# Shaping a minibinder's interface with a glycolipid-binding domain

The target is a glycolipid-binding domain-containing protein from Pseudomonadota.

Target sequence: MQTVASILWRRLDAPGHDACRLERNASAWQLDGAAVFRLEDGRIGQLHYRVRCDLHWHTQWGTVRGWLGGSAIDLAIARDARGHWKLNDEAVPDLSHCTDLDLGFTPATNLLQLRRLNLAKGEGADAPAAWVDLDGGGVLSELMQRYERTADDAYAYEAKRFDYAATLRVTQDGFVRDYPGLWSAEA

Starting minibinder sequence: MDDNEKLLGGITREELKQALREALALPEDEQDDAIMSIFYQFWALSDVTMKESAKIFMPILAEVRREQ

Predicted starting complex, target first:
Amino acid sequence: MQTVASILWRRLDAPGHDACRLERNASAWQLDGAAVFRLEDGRIGQLHYRVRCDLHWHTQWGTVRGWLGGSAIDLAIARDARGHWKLNDEAVPDLSHCTDLDLGFTPATNLLQLRRLNLAKGEGADAPAAWVDLDGGGVLSELMQRYERTADDAYAYEAKRFDYAATLRVTQDGFVRDYPGLWSAEA
Amino acid sequence: MDDNEKLLGGITREELKQALREALALPEDEQDDAIMSIFYQFWALSDVTMKESAKIFMPILAEVRREQ
């Protein structure tokens, strides 16, 4: 894998930092990153994550390893050729319309979604994602999302499940640079 | 042929061996991560458990290590 870009984020709503590399080879794209943070309930997390996509940005697999509070985190997530998802060998039904993995604890995976959507300025699309919820030991469920490209580096973003709507700003490589209220890239 | 045999998920035995040769040519402190990434790709393409995937993957890794 060859590194294409890297980024460092600071969390805005709590103590934390996240760093990620975008990597590629002849057959795939990959995110490789790490996050450290404190949740609102006081638990501290230390997580290493990877997400691999094919050349069309369709998710193939993802992993999250580390710990959150007193619990070990050891998640392996896969999407098969038919679009069926599994988490630690257990099939997760009703996600076949989701092409993207969303690791909710990091802004890194939005890049994969935006690269897959490839929106023109003024264009919008729904982007239902297979979303990782670390509460309860890790579950995979649908997150309904919508993006609309409003400028070369800006997307109107909505996730109604969390009552969140904001303009995301991105780097030239597509990493979220400004995720209002949640993350900001550090220089 | 054995090396053209399709494994779980349709990858050939030779394709897996070649990926593992490339991983083992990396600096020693990078090899484990590269091998694990190849394993997750192999598991992701399969419809069997991670344990069953390992039963196929590990002997092939051992074969490639012996070539090195």

All structures and binding effects described here are computed; none are measured.

## Helix 2 and the loop beyond it

Trial 1 makes two replacements in the binder, Y40F and S46A. Y40, on helix 2, rests against the target's W61 and T63 and hydrogen-bonds to its R65, while S46, in the following loop, has a backbone hydrogen bond to target K86. The pair is predicted to preserve affinity, so the start remains the parent sequence, the best design so far. F40 keeps the packing and A46 the backbone bond, suggesting that neither hydroxyl is essential.

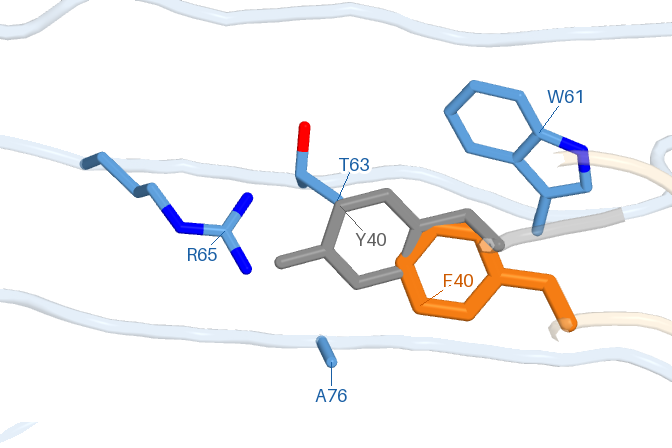
Y40F beside target W61, T63 and R65, with the old side chain gray, the new one orange and target residues blue. Here and below, any dashes link polar atoms that lie close in one sampled model; the text goes by what most predictions agree on, which may be fewer bonds.

Trial 2 is W43Q. The binder's tryptophan lies against target A76, I77, A78 and K86, with a backbone hydrogen bond to K86 and another hydrogen bond to D89. Predicted binding weakens greatly, and W43 stays. The variant cannot be reliably placed on the target, probably because glutamine cannot cover this largely nonpolar patch as a broad indole ring does.

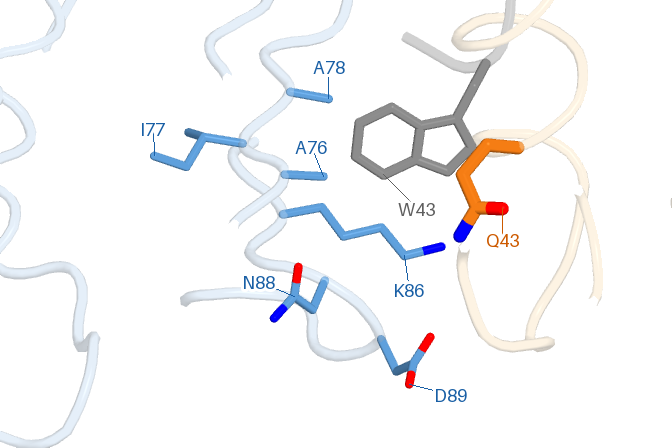
W43Q among target A76, I77, A78, K86 and D89.

Trial 3 combines D33Y and T49N. Binder D33 forms a salt bridge with target R50, and binder T49 touches target D89. The calculation flags an affinity loss, and both replacements are dropped. Y33 meets the target's M1, Q30 and R50, hydrogen-bonding to the last, while N49 still touches D89. Losing the charge pair is a plausible cost, though neither replacement is tested alone.

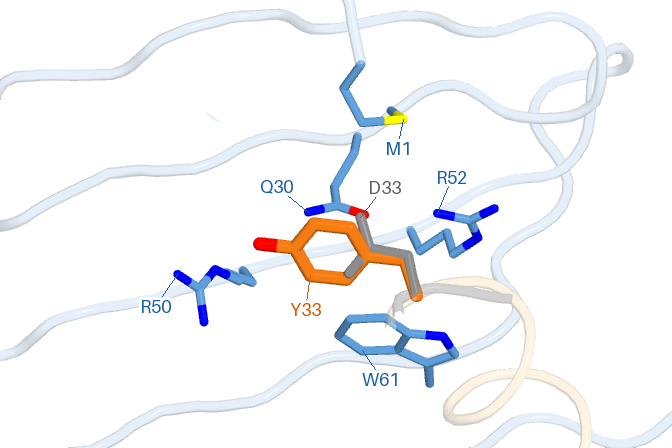
D33Y near target M1, Q30 and R50, with the old binder laid onto the new pose.

Trial 4, S37F, enlarges a binder serine that sits against target W61. Compared with the parent sequence, the computed outcome is negative for binding, so serine stays. F37 touches the same tryptophan, and the contacts alone do not explain the decline.

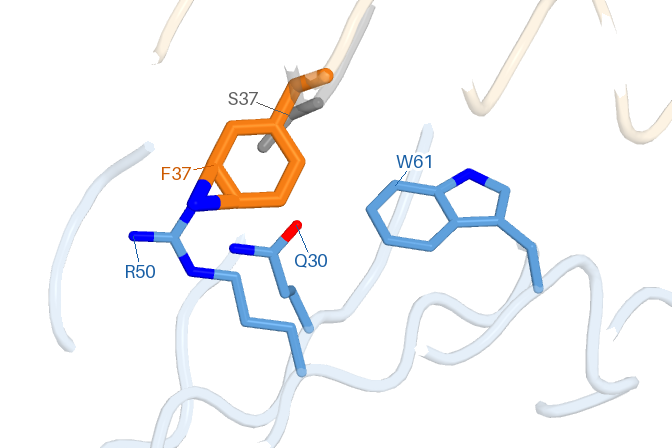
S37F beside target Q30, R50 and W61.

Trial 5 brings Y40W, Q41F and A44S. All three original residues touch target W61; Q41 also hydrogen-bonds to it, and Y40 to target R65. The set is predicted to reduce affinity sharply and is discarded. No dependable bound structure emerges. Two bulkier rings may crowd W61, but the blame cannot be divided.

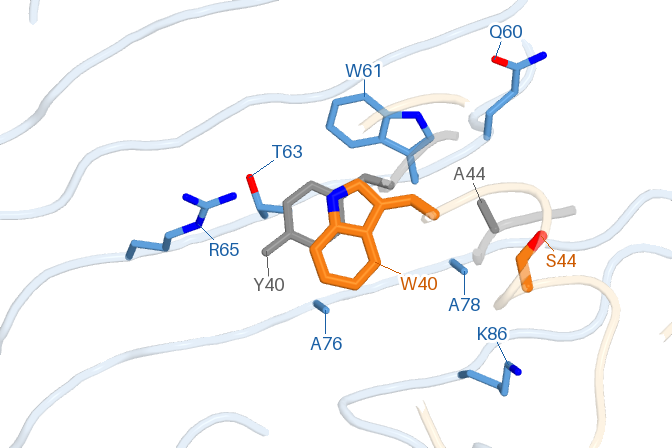
Y40W and A44S with target Q60, W61, T63 and R65.

Trial 6 applies Y40M, W43D and T49N, at positions facing the target's W61, its A76–A78 stretch and its D89, respectively. Modelled binding becomes far weaker, and the parent sequence stands. The binder's placement is again uncertain. Given trial 2, exchanging W43 for a small, charged residue could be enough, which leaves the other two replacements unjudged.

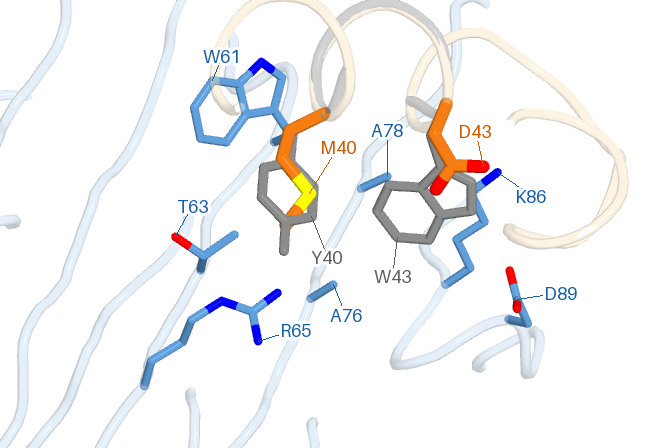
W43D and Y40M near target W61, A76, A78 and K86, with the variant laid onto the earlier design's pose.

## The surface around target W61

Trial 7 pairs S37Q with S46D, changing the serines that contact target W61 and K86. The prediction flags little change in affinity, and neither is kept. Q37 hydrogen-bonds to the target's R52, Q60 and W61, D46 retains the backbone bond, and binder D33 switches its salt bridge from target R50 to R52. The new hydrogen bonds may only repay the cost of taking polar groups out of water.

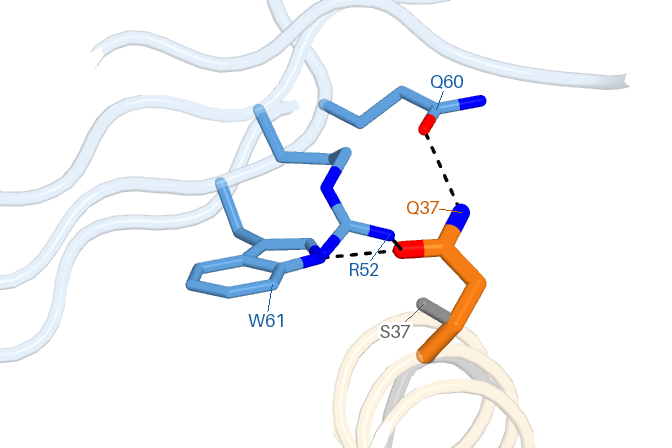
S37Q with target R52, Q60 and W61, the old binder superimposed on the new pose.

Trial 8 makes M36Y and L45A, at helix 2 positions with no consistent target contact. The computed outcome is positive for binding, and this variant becomes the parent sequence. Y36 now leans on target W61, while A45 just grazes target D80. Binder D33 adds a salt bridge to target R52, and binder S37 a hydrogen bond to W61. The aromatic contact is an appealing explanation, although L45A may contribute.

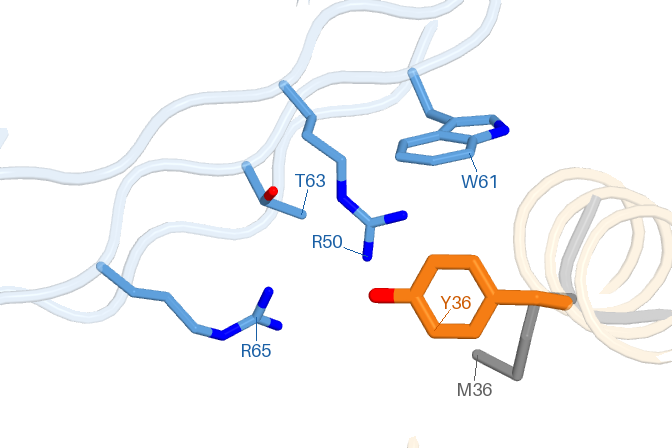
M36Y near target R50, W61, T63 and R65, with the old binder laid onto the new pose.

Trial 9 tests Y40M alone. In the new parent sequence, Y40 touches target W61, T63 and A76 and hydrogen-bonds to R65. The replacement is predicted to enhance affinity greatly and is carried forward. M40 contacts only W61, so added contacts cannot explain the gain. A flexible methionine may fit more comfortably than a rigid ring, particularly with binder Y36 one helical turn away.

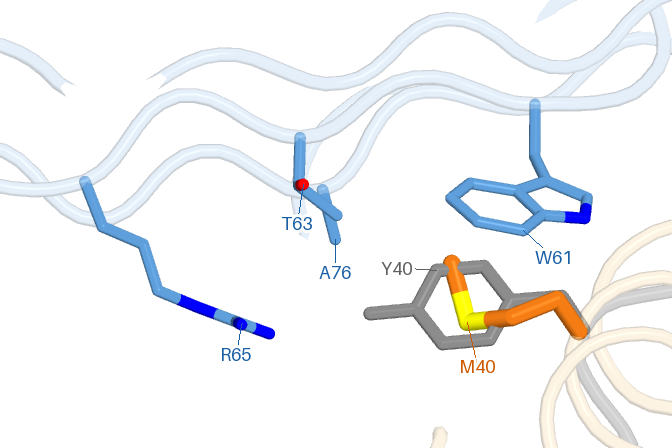
Y40M beside target W61, T63, R65 and A76.

## From target Q60 to the D89 loop

Trial 10 introduces W43E, A44E and M50S. W43 covers target A76, A78, K86 and D89, A44 touches target D80, and M50, on helix 3, has a backbone hydrogen bond to D89. Predicted binding falls steeply, and all three are dropped. No trustworthy pose results. Losing the indole probably hurts again, and the new glutamates could be repelled by the two target aspartates.

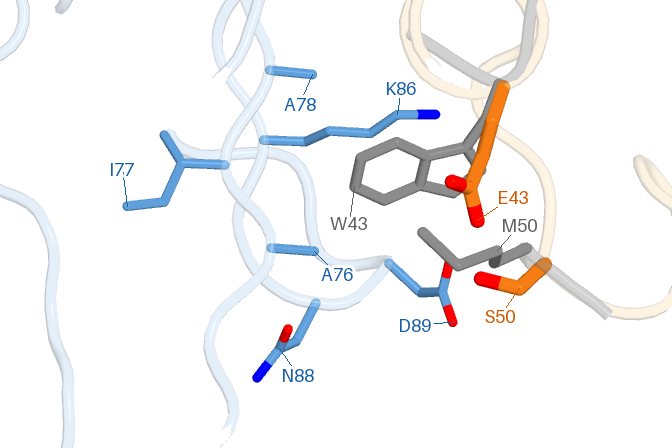
W43E and M50S near target A76, A78, K86 and D89, with the variant laid onto the earlier design's pose.

Trial 11 is Q41I, at a binder residue now resting against target Q60. Affinity is flagged as roughly unchanged in the prediction, so Q41 stays. I41 keeps that contact, while binder A44 loses touch with target D80. The glutamine's amide seems to add little here.

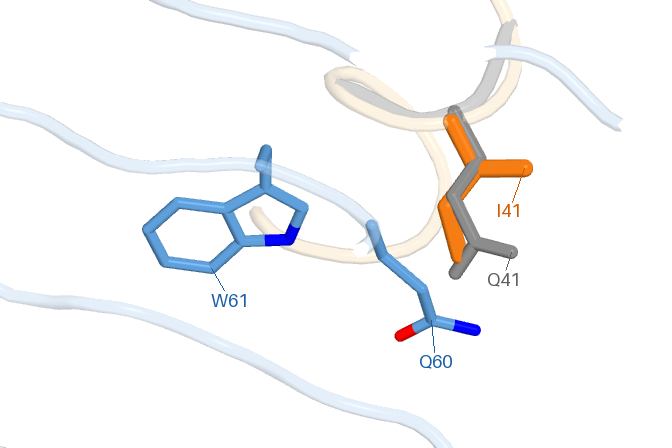
Q41I next to target Q60 and W61.

Trial 12 combines Y36F and M40V, changing two binder residues that lie against target W61. The computed outcome is strongly negative for binding, and the parent sequence is retained. Both still touch W61, with F36 also reaching target T63 and V40 target A78. However, binder D33 loses its bridge to target R52, and binder S37 its packing against W61. Valine is short, branched near the backbone and less suited to helices than methionine, so it may shift how helix 2 sits, though this trial does not isolate it.

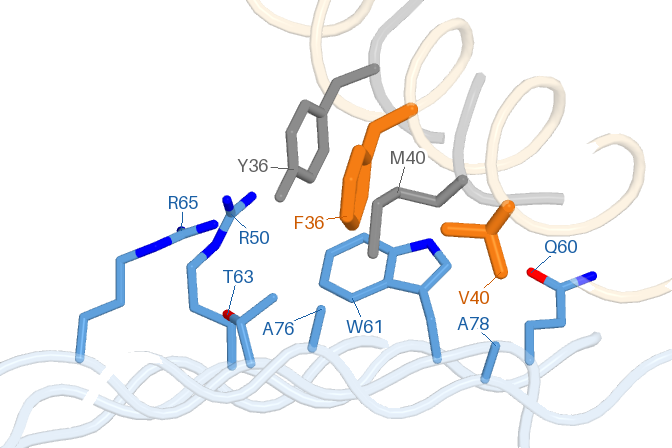
M40V and Y36F among target R50, W61, T63 and A78.

Trial 13 makes Y36D, W43Y and V48Y. Y36 contacts target W61, W43 spans the target patch from A76 to D89, and the binder's loop residue V48 brushes target K86 and D89. Together they are predicted to reduce affinity greatly, and none is kept. D36 has no stable contact, Y43 retains much of the tryptophan's footprint but misses A76, and Y48 remains peripheral. The salt bridge from binder D33 to target R50 also disappears. Reduced aromatic coverage at both 36 and 43 is a likely cause.

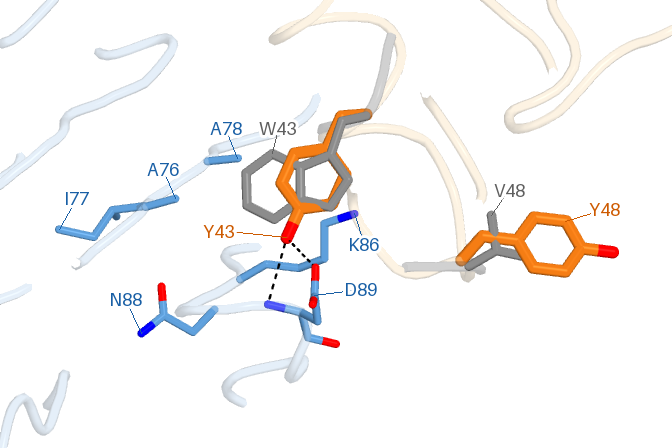
W43Y and V48Y with target A76, A78, K86 and D89.

## Helix 2 and the edges of the interface

Trial 14 brings L8P, Y36F and A44G. L8 sits in a binder loop without consistent target contact, Y36 touches target W61, and A44 touches target D80. Modelled binding strengthens, and all three enter the parent sequence. F36 lies against target R50 as well as W61, G44 skims target A78, D80 and K86, and P8 remains unengaged. The ring's wider contact may help, as might backbone effects from proline or glycine, but the credit cannot be separated. Because F36 is tolerated here, M40V becomes the likelier culprit in trial 12.

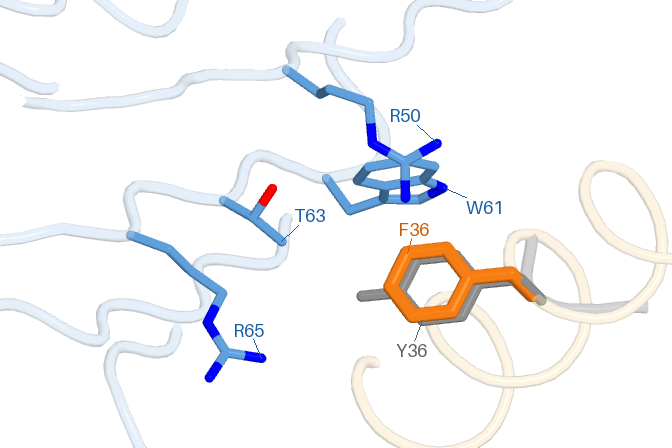
Y36F beside target R50, W61, T63 and R65.

Trial 15, E30N, removes a charge from a helix 2 residue with no lasting target contact. The calculation flags no clear effect on affinity, and E30 stays. N30 only grazes target M1, so the position is probably too peripheral for this change to matter.

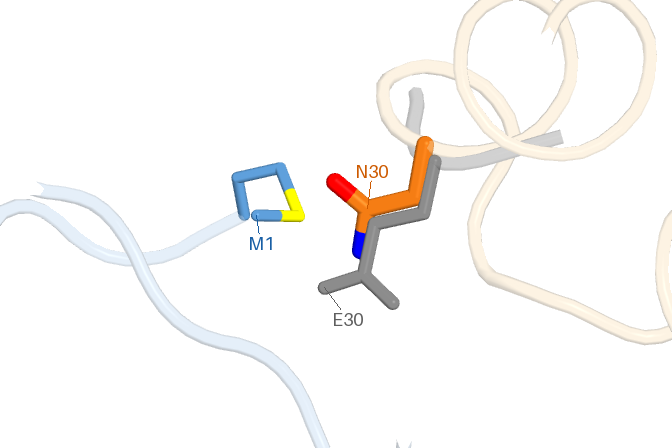
E30N near target M1.

Trial 16 is S46T, at the binder loop position whose backbone hydrogen-bonds to target K86. The computed outcome is flat for binding, and serine is retained. T46 keeps the bond, as alanine and aspartate do, consistent with an interaction that depends little on the side chain.

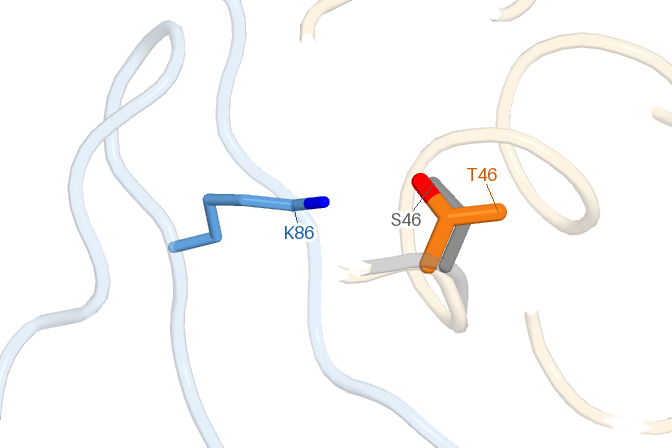
S46T next to target K86.

## The whole interface

The best design is the one from trial 14. It carries L8P, M36F, Y40M, A44G and L45A relative to the start, and is predicted to bind far better, with a confidently modelled interface.

Final sequence: MDDNEKLPGGITREELKQALREALALPEDEQDDAIFSIFMQFWGASDVTMKESAKIFMPILAEVRREQ

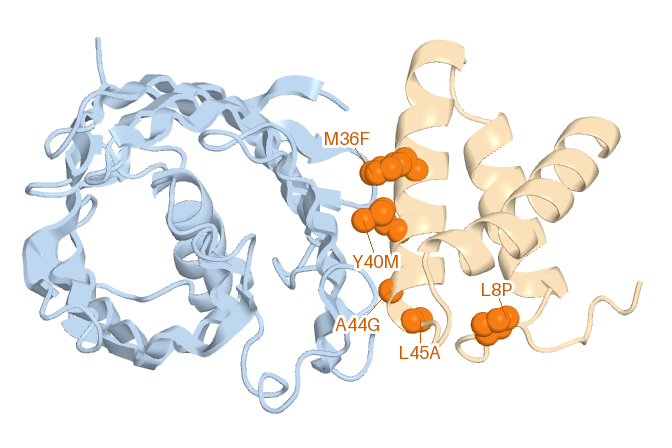
The final complex, with the target pale blue, the binder pale orange and side chains that differ from the start as orange spheres.

The predictions favor a helix that covers two nonpolar areas on the target's strands. At target W61, they favor an aromatic ring at binder position 36, a flexible methionine at 40 and a polar residue at 37, either serine or glutamine. Over target A76, A78 and K86, they favor tryptophan at 43, which also hydrogen-bonds to target D89. Every variant lacking it fares far worse, though only W43Q is tested alone.

Beside these areas, an aspartate at binder position 33 suits the target's R50 and R52, and backbone hydrogen bonds from positions 46 and 50 reach its K86 and D89. Binder positions 30, 41 and 46 allow some variation. The predictions argue against replacing W43 or putting phenylalanine at 37. Less directly, since these changes come in combinations, they also discourage valine at 40, aspartate at 36 and removing the negative charge at 33.